# Shaping a minibinder against a glutathione S-transferase domain protein

The target was a glutathione S-transferase domain protein from Actinomycetota.

Target sequence: MTIYHIASRTDWTDALTTGAYHVSTRGRTVEQEGFIHASTAPQVAGVANAYYADAEDLVLLVIDPERLTAPLRYDAVPGADEPFPHIYGPLNADAVTGTAELRRDADGRYVFEG

Starting binder: MLSDEELAEKVVEEVAEEYGIEDEEVKEAVAYMFAYQLRSGMLPESLEDARERLSGTRNPIFKFAKTEEGVEFYLRAGEELRKRWEER

Computed backbone of the complex, before any changes:
């Protein structure tokens, strides 16, 4: 099942150079957090609006979990209907099969159709 | 020889028992996190380091760590894992 990560374009561009992406969420590395936060398609908009509402220049990384070199777990999160995918290590760049744009609607909220 | 994940699971289970942490999903997630931190050289090194990491985290396994006991658990489990890994 495809999973997604909301990244700054700068961080993703850097990861293409090194081969590995180390940002878990805004302001925290995978080394600090212990895993990289990711989302299923239905979870993307909620995460974008909760934690990235004031952010600019974002890109949505499209991830094939079968290409991940780090362990993937689906962890329960309080207040969430479904568990969230967490990548327990750096995201190898060759697991990212593409990127997508996060768009805002007329009210300025992020939307994502999958 | 135990893998990093297997060693972390064992250490986390033992230390969690001392701190009364029983949630299996929390223990397994902590073990995976510690296996990565072990490999990357980023296991916590002091109470201040542990506290700093926990103050800013959105990692759900750290909900128990909003207390001083949770901070101590995080440090103690990391210290024990480092010790056993070095003794392997």
């Amino acid at each position: 099942m495809t999973i997604y990560h909301i990244a700054s374009r700068t961080d993703w561009t850097d990861a293409l150079t090194t081969g590995a992406y180390h940002v878990s969420t805004r302001g925290r590395t995978v080394e600090q957090e212990g895993f990289i936060h990711a989302s299923t398609a239905p979870q993307v908009a909620g995460v974008a609006n909760a934690y990235y509402a004031d952010a600019e220049d974002l890109v949505l990384l499209v991830i094939d979990p079968e290409r991940l070199t780090a362990p993937l777990r689906y962890d329960a999160v309080p207040g969430a209907d479904e568990p969230f995918p967490h990548i327990y290590g750096p995201l190898n760049a060759d697991a990212v099969t593409g990127t997508a744009e996060l768009r805002r609607d007329a009210d300025g909220r992020y939307v994502f159709e999958g | 020889m135990l893998s990093d994940e297997e060693l972390a699971e064992k250490v986390v289970e033992e230390v969690a028992e001392e701190y009364g942490i029983e949630d299996e999903e929390v223990k397994e997630a902590v073990a995976y996190m510690f296996a990565y931190q072990l490999r990357s050289g980023m296991l916590p090194e002091s109470l201040e380091d542990a506290r700093e990491r926990l103050s800013g985290t959105r990692n759900p396994i750290f909900k128990f760590a909003k207390t001083e006991e949770g901070v101590e658990f995080y440090l103690r489990a990391g210290e024990e894992l480092r010790k056993r890994w070095e003794e392997r």

Every structure and outcome here was computed, and none was measured in a laboratory.

## Helix 2 and its surroundings

For D4N with A35L, the first trial, the model expected binding to fall. Neither binder position, in helices 1 and 2 respectively, had made steady contact with the target, and the variant could not be placed reliably. The contacts offered no explanation.

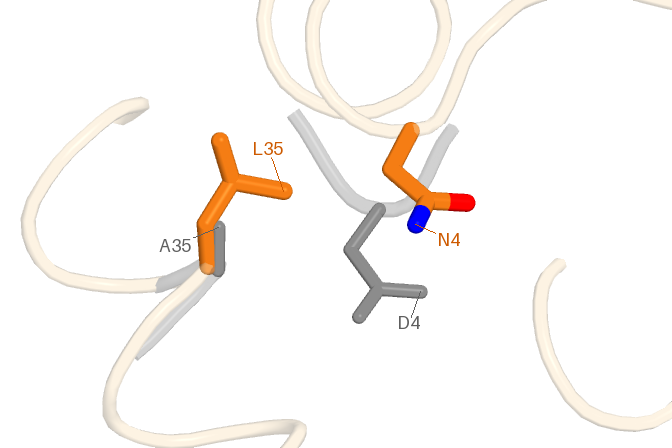
D4N and A35L, with old side chains gray and new ones orange; target residues, blue in other close-ups, are too distant to be drawn. Dashes in these pictures mark polar contacts in a single prediction; the text counts only contacts that most of the models share.

Y32F with N59M, both within the binding region, was predicted to disfavor binding. Binder Y32 had rested against target P71, R73 and Y88, while binder N59 hydrogen-bonded to target E33 and touched F35. Both swaps removed polar groups, but with no dependable pose, neither could be singled out.

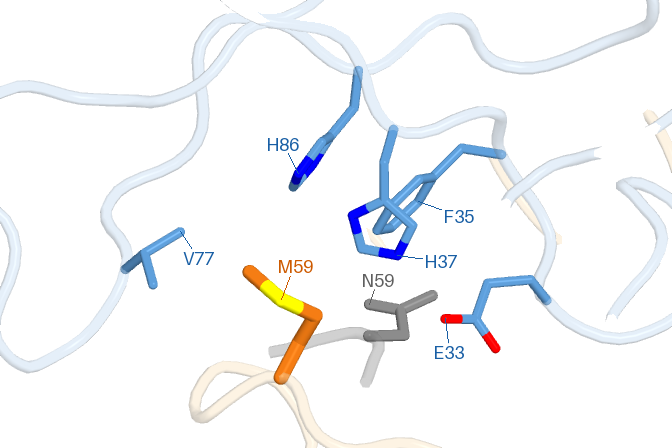
N59M laid onto the earlier pose, beside target E33, F35 and H86.

M33Y brought a decline in predicted affinity from the parent sequence. The methionine had fitted against target G34 and Y88, and the variant's placement was uncertain. A rigid ring may not fit where a flexible chain lay so close to the target backbone.

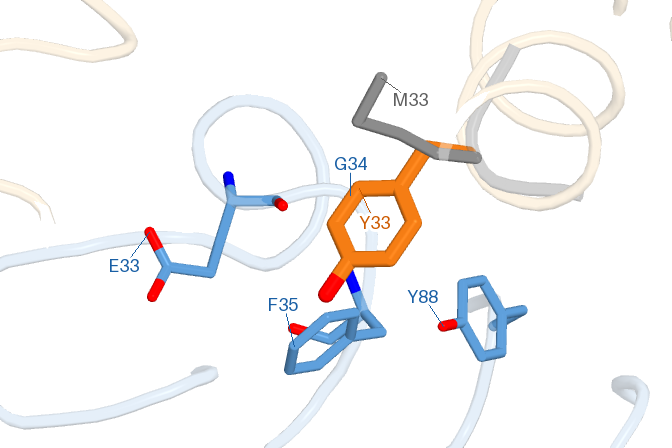
M33Y laid onto the earlier pose, near target G34 and Y88.

The variant A29L with Q37E showed a loss in computed affinity and had no convincing pose. Binder A29 had grazed target R73, D75 and Y88, and binder Q37 had hydrogen-bonded to the backbone of target E31. Crowding by leucine and repulsion between the glutamates were both plausible. The starting design remained the parent sequence.

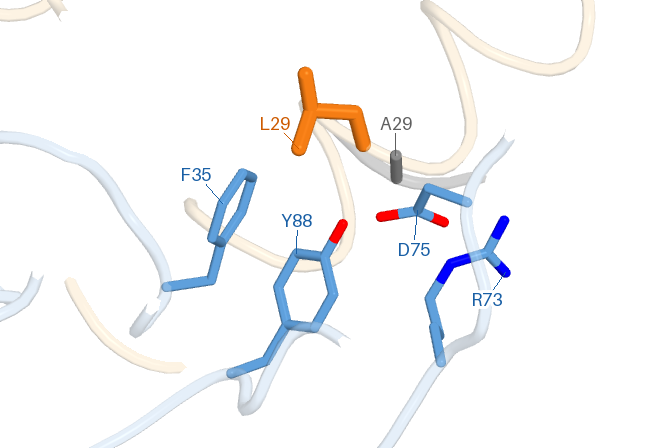
A29L laid onto the earlier pose, among target R73, D75 and Y88.

## The loop after helix 3

For T57E with P60N, the model expected binding to rise sharply. Binder position 57 traded a hydrogen bond to target E33 for packing against Y51, while position 60 left target F35 and H86 and merely brushed V77 and P78. Binder N59 also left target F35.

Elsewhere, binder R58 gained a hydrogen bond to target T25, and binder E25 gained a backbone hydrogen bond and a salt bridge to target R73. Removing proline may have let the loop reseat, though neither swap was tested alone. Both were carried forward.

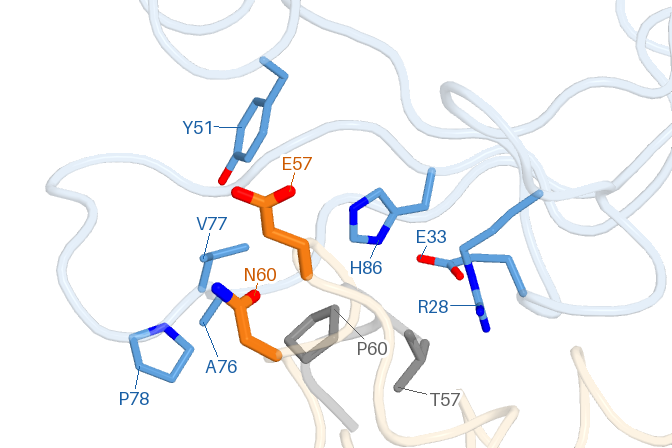
T57E and P60N, with target E33, Y51, V77, P78 and H86.

E57F with R58K, in the same loop, strongly disfavored binding in the prediction. Both original residues had leaned on target Y51, and the arginine also engaged target T25 and H37. No reliable pose emerged. Lysine keeps the charge but lacks arginine's flat, hydrogen-bonding guanidinium, which may have mattered.

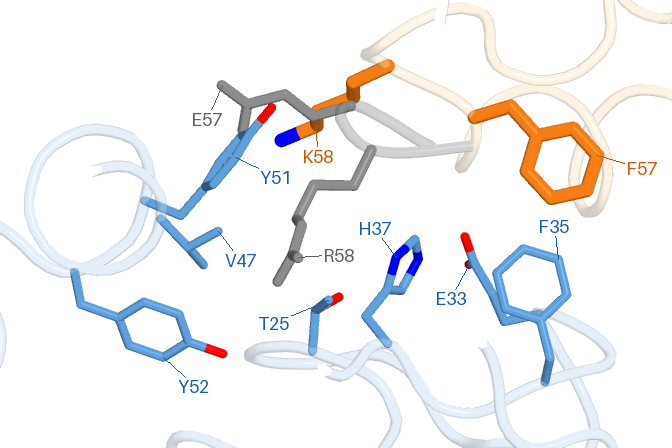
E57F and R58K, with target T25, H37 and Y51.

E9R with R58K gave a steep decline in modelled affinity. Binder position 9 made no steady contact before or after. The lysine abandoned target T25, H37 and Y51 for a salt bridge and hydrogen bond with E33, ending near the like charge of target R28. Binder E28 also lost its salt bridge to target R73, suggesting a disturbance beyond the loop.

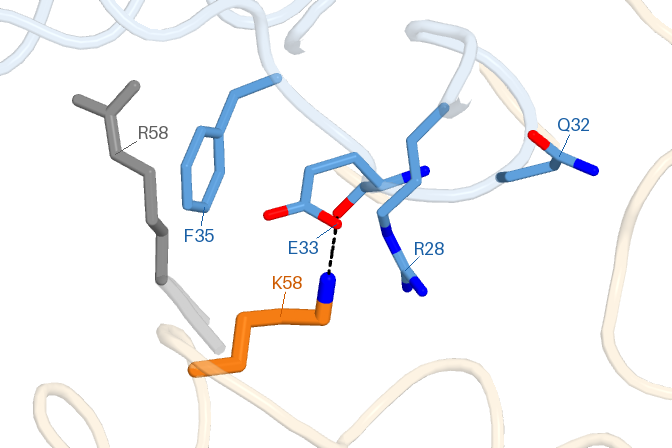
R58K near target R28 and E33, with the old binder laid onto the new pose.

The variant I61V showed a large loss in predicted affinity. The isoleucine had nestled among target F35, D75, V77 and H86, and with valine the model found no trustworthy arrangement. A single carbon's worth of hydrophobic packing apparently helped hold this loop in place.

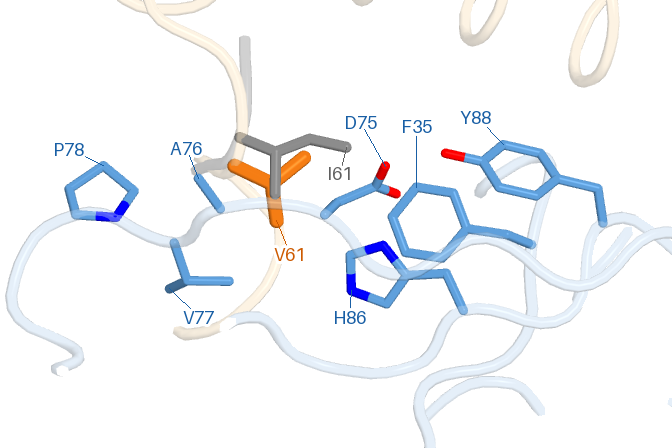
I61V among target F35, D75, V77 and H86.

For R58W, binding was expected to fall sharply. Tryptophan left the arginine's site at target T25, H37 and Y51, lying instead against G34, F35 and Y88 and hydrogen-bonding to the E33 backbone. Binder E57 lost target Y51 too. The new aromatic contacts seemed a poor substitute for the old ones.

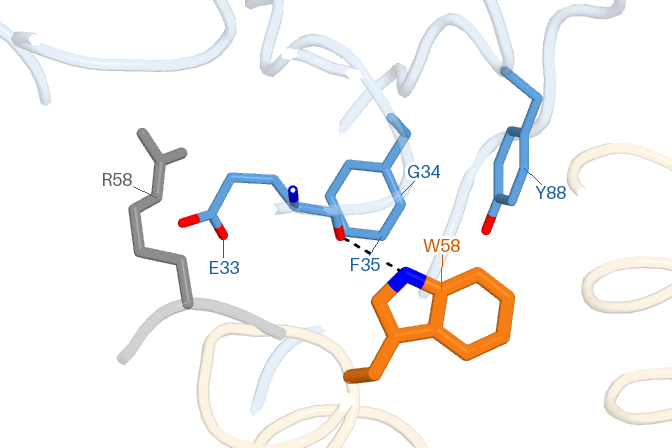
R58W near target E33, G34, F35 and Y88, with the old binder laid onto the new pose.

## Helix 2 and the neighboring loop contacts

E25D, in helix 2, was predicted to favor binding and entered the parent sequence. The shorter acid kept the backbone hydrogen bond to target R73 but gave up the salt bridge. That bridge therefore looked dispensable, although the contacts did not explain the gain.

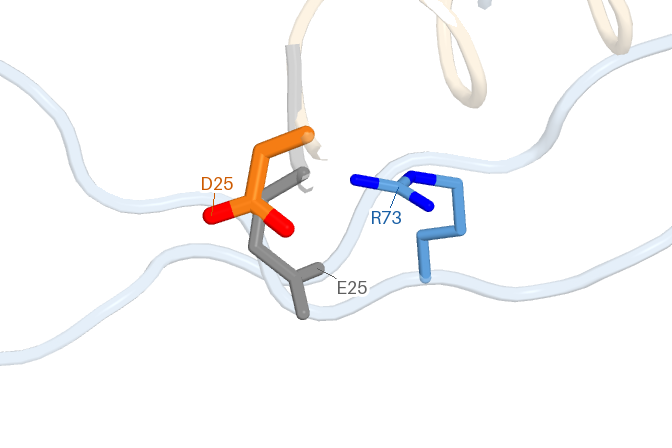
E25D beside target R73.

R58K with I61V brought a decline in computed affinity from this new parent sequence. Lysine stayed against target T25 and Y51 and made a backbone hydrogen bond to H37, but lost the bond to T25. Valine kept target F35 and H86 while losing D75 and V77, consistent with its shorter reach. Why the penalty was milder than for I61V alone was unclear, though the parent sequence differed and binder D25 gained a salt bridge to target R73.

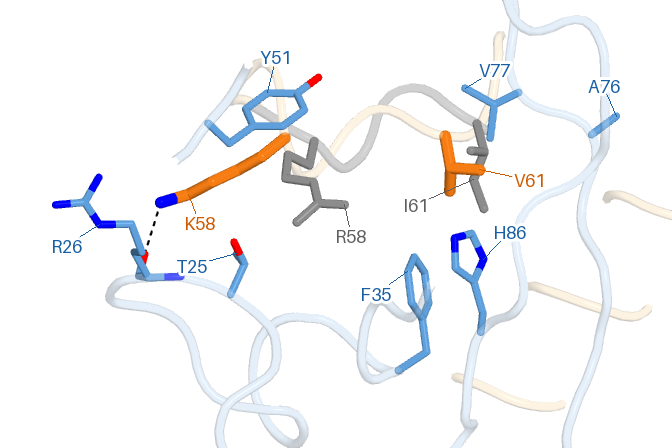
R58K and I61V, with target T25, F35, Y51, V77 and H86.

The variant M33K showed a large loss in modelled affinity. Lysine retained methionine's contacts with target G34 and Y88 and added a hydrogen bond to the backbone of target E33, while binder N59 lost its own. Partly burying a charge probably cost more than the new bond repaid.

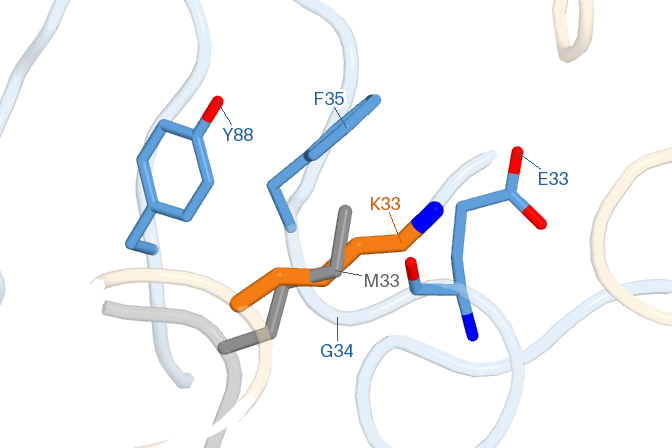
M33K, with target E33, G34 and Y88.

For E28Q with Y36W, the model expected binding to fall steeply. Neutral glutamine lost the salt bridge to target R73, and binder D25 lost its backbone bond there too. Tryptophan spread over more of the target but exchanged tyrosine's hydrogen bond to target E31 for one to the G34 backbone. Either swap could have been responsible.

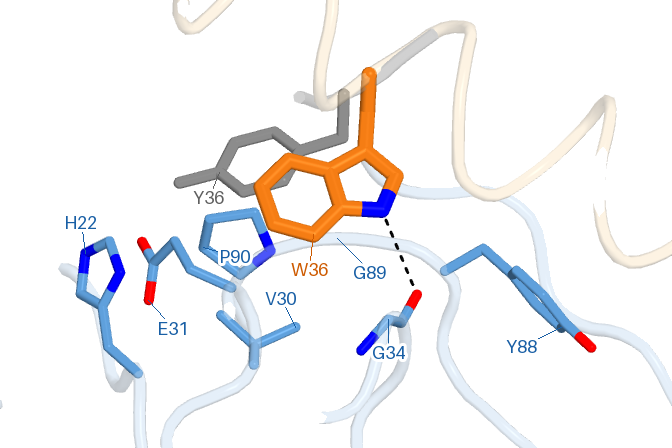
Y36W among target V30, E31, G34, Y88 and P90.

E28L with S55Y disfavored binding in the prediction. Leucine only skimmed target R73, and binder position 55 made no steady contact in either form. Binder E57 also slipped off target Y51. This second decline without the acid at position 28 suggested that its salt bridge mattered, though neither trial isolated it.

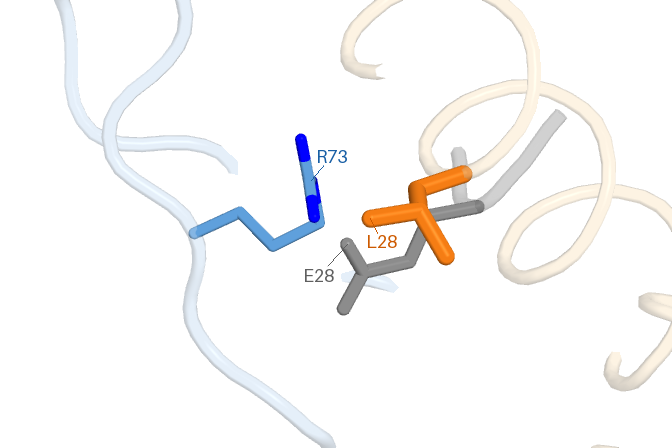
E28L beside target R73.

## Helix 3

R53Y with L54V brought a steep decline in predicted affinity and left the pose unresolved. Binder R53 had hydrogen-bonded to target R28 and the E31 backbone and lain against Q32, whereas binder L54 had no steady target partner. Tyrosine may have broken that polar network, or valine, a poorer helix former, may have unsettled helix 3.

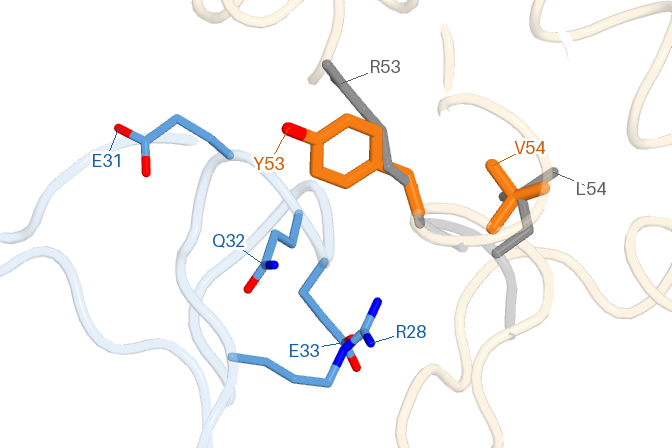
R53Y and L54V laid onto the earlier pose, near target R28, E31 and Q32.

## The face of helix 2 and the loops

The variant A29S with M42S showed a gain in computed affinity and became the parent sequence. Binder A29 had by then settled against target Y88; serine instead hydrogen-bonded to target R73 and D75. Binder position 42 touched target E31 before and after. A small hydroxyl plausibly suited the charged pair, but the credit could not be divided between the swaps.

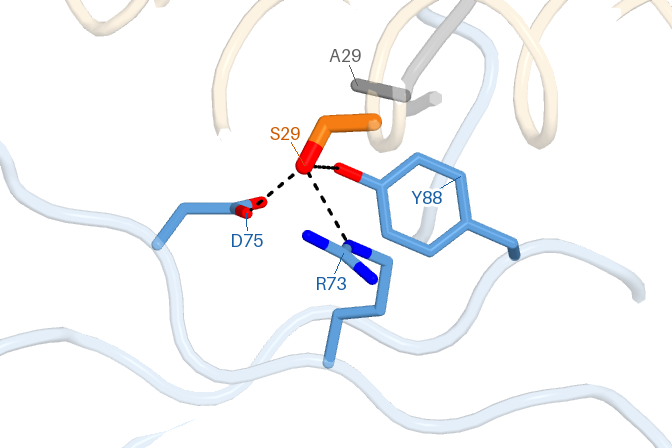
A29S, with target R73, D75 and Y88.

For Y32R with R58S, binding was expected to drop sharply. Binder R32 kept tyrosine's contacts with target P71, R73 and Y88, but put a positive charge beside R73. Binder S58 hydrogen-bonded to target H37 yet no longer reached T25 or Y51. Both repulsion and lost reach may have contributed.

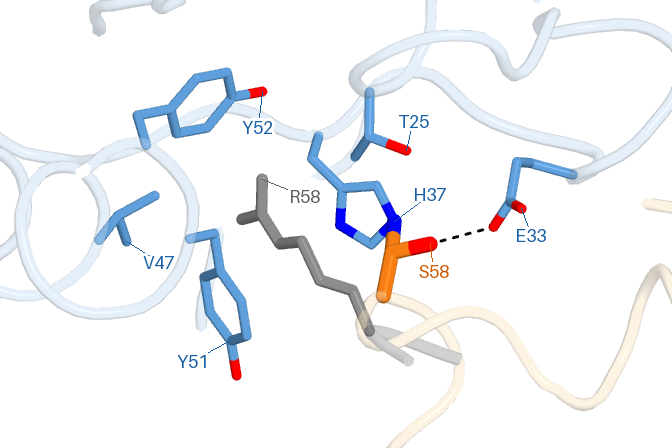
R58S, with target T25, H37 and Y51.

M33Y with E57D, both at the interface, was predicted to strongly disfavor binding, and the variant could not be positioned with confidence. The methionine had lain against target G34 and Y88, and the glutamate against target Y51. Tyrosine had already fared poorly alone, and the shorter aspartate may have added to the cost.

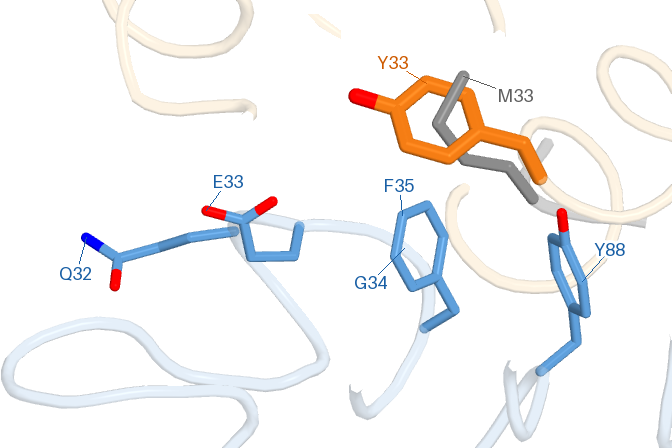
M33Y, with target E33, G34, F35 and Y88.

E5Q with F62M produced no real departure in predicted affinity, and the parent sequence was kept. Binder position 5 lost a glancing contact with target P71, and position 62 left target F35, which binder M33 now touched, perhaps in compensation. Binder S29 lost its hydrogen bonds to target R73 and D75 without evident penalty, a reason not to overrate them.

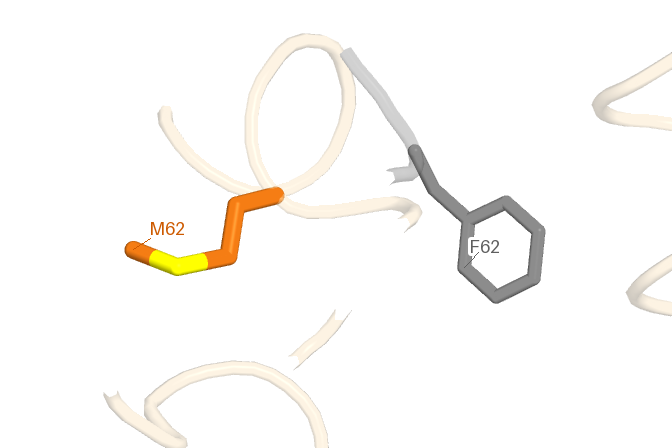
F62M, with the old binder laid onto the new pose and no target residue near enough to be drawn.

## The whole interface

The best design carried E25D, A29S, M42S, T57E and P60N. Its interface was confidently modelled, and it was predicted to bind far better than the starting design.

Final binder: MLSDEELAEKVVEEVAEEYGIEDEDVKESVAYMFAYQLRSGSLPESLEDARERLSGERNNIFKFAKTEEGVEFYLRAGEELRKRWEER

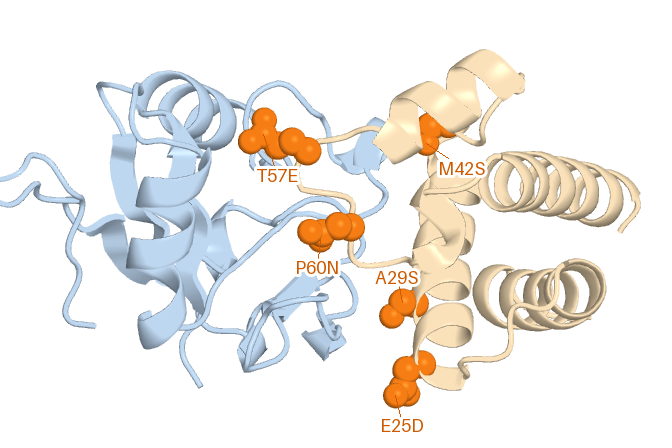
The final complex, with the target pale blue, the binder pale orange and side chains that differ from the start as orange spheres.

Along binder helix 2, the predictions favored a short acid at position 25, glutamate at 28 and a small residue at 29, all facing target R73. They favored uncharged, flexible M33 against target G34 and Y88, and keeping the tyrosines at 32 and 36. Binder Q37 and R53 supplied hydrogen bonds to the backbone of target E31. Of these positions, only 25 and 33 were tested alone.

In the binder loop, they favored R58 reaching target T25, H37 and Y51, and I61 filling the patch around target F35 and V77, together with the pairing of binder E57 and N60. They argued against replacing R58, even with lysine, shortening I61, neutralizing E28, or putting tyrosine or lysine at 33, even when a swap offered new contacts.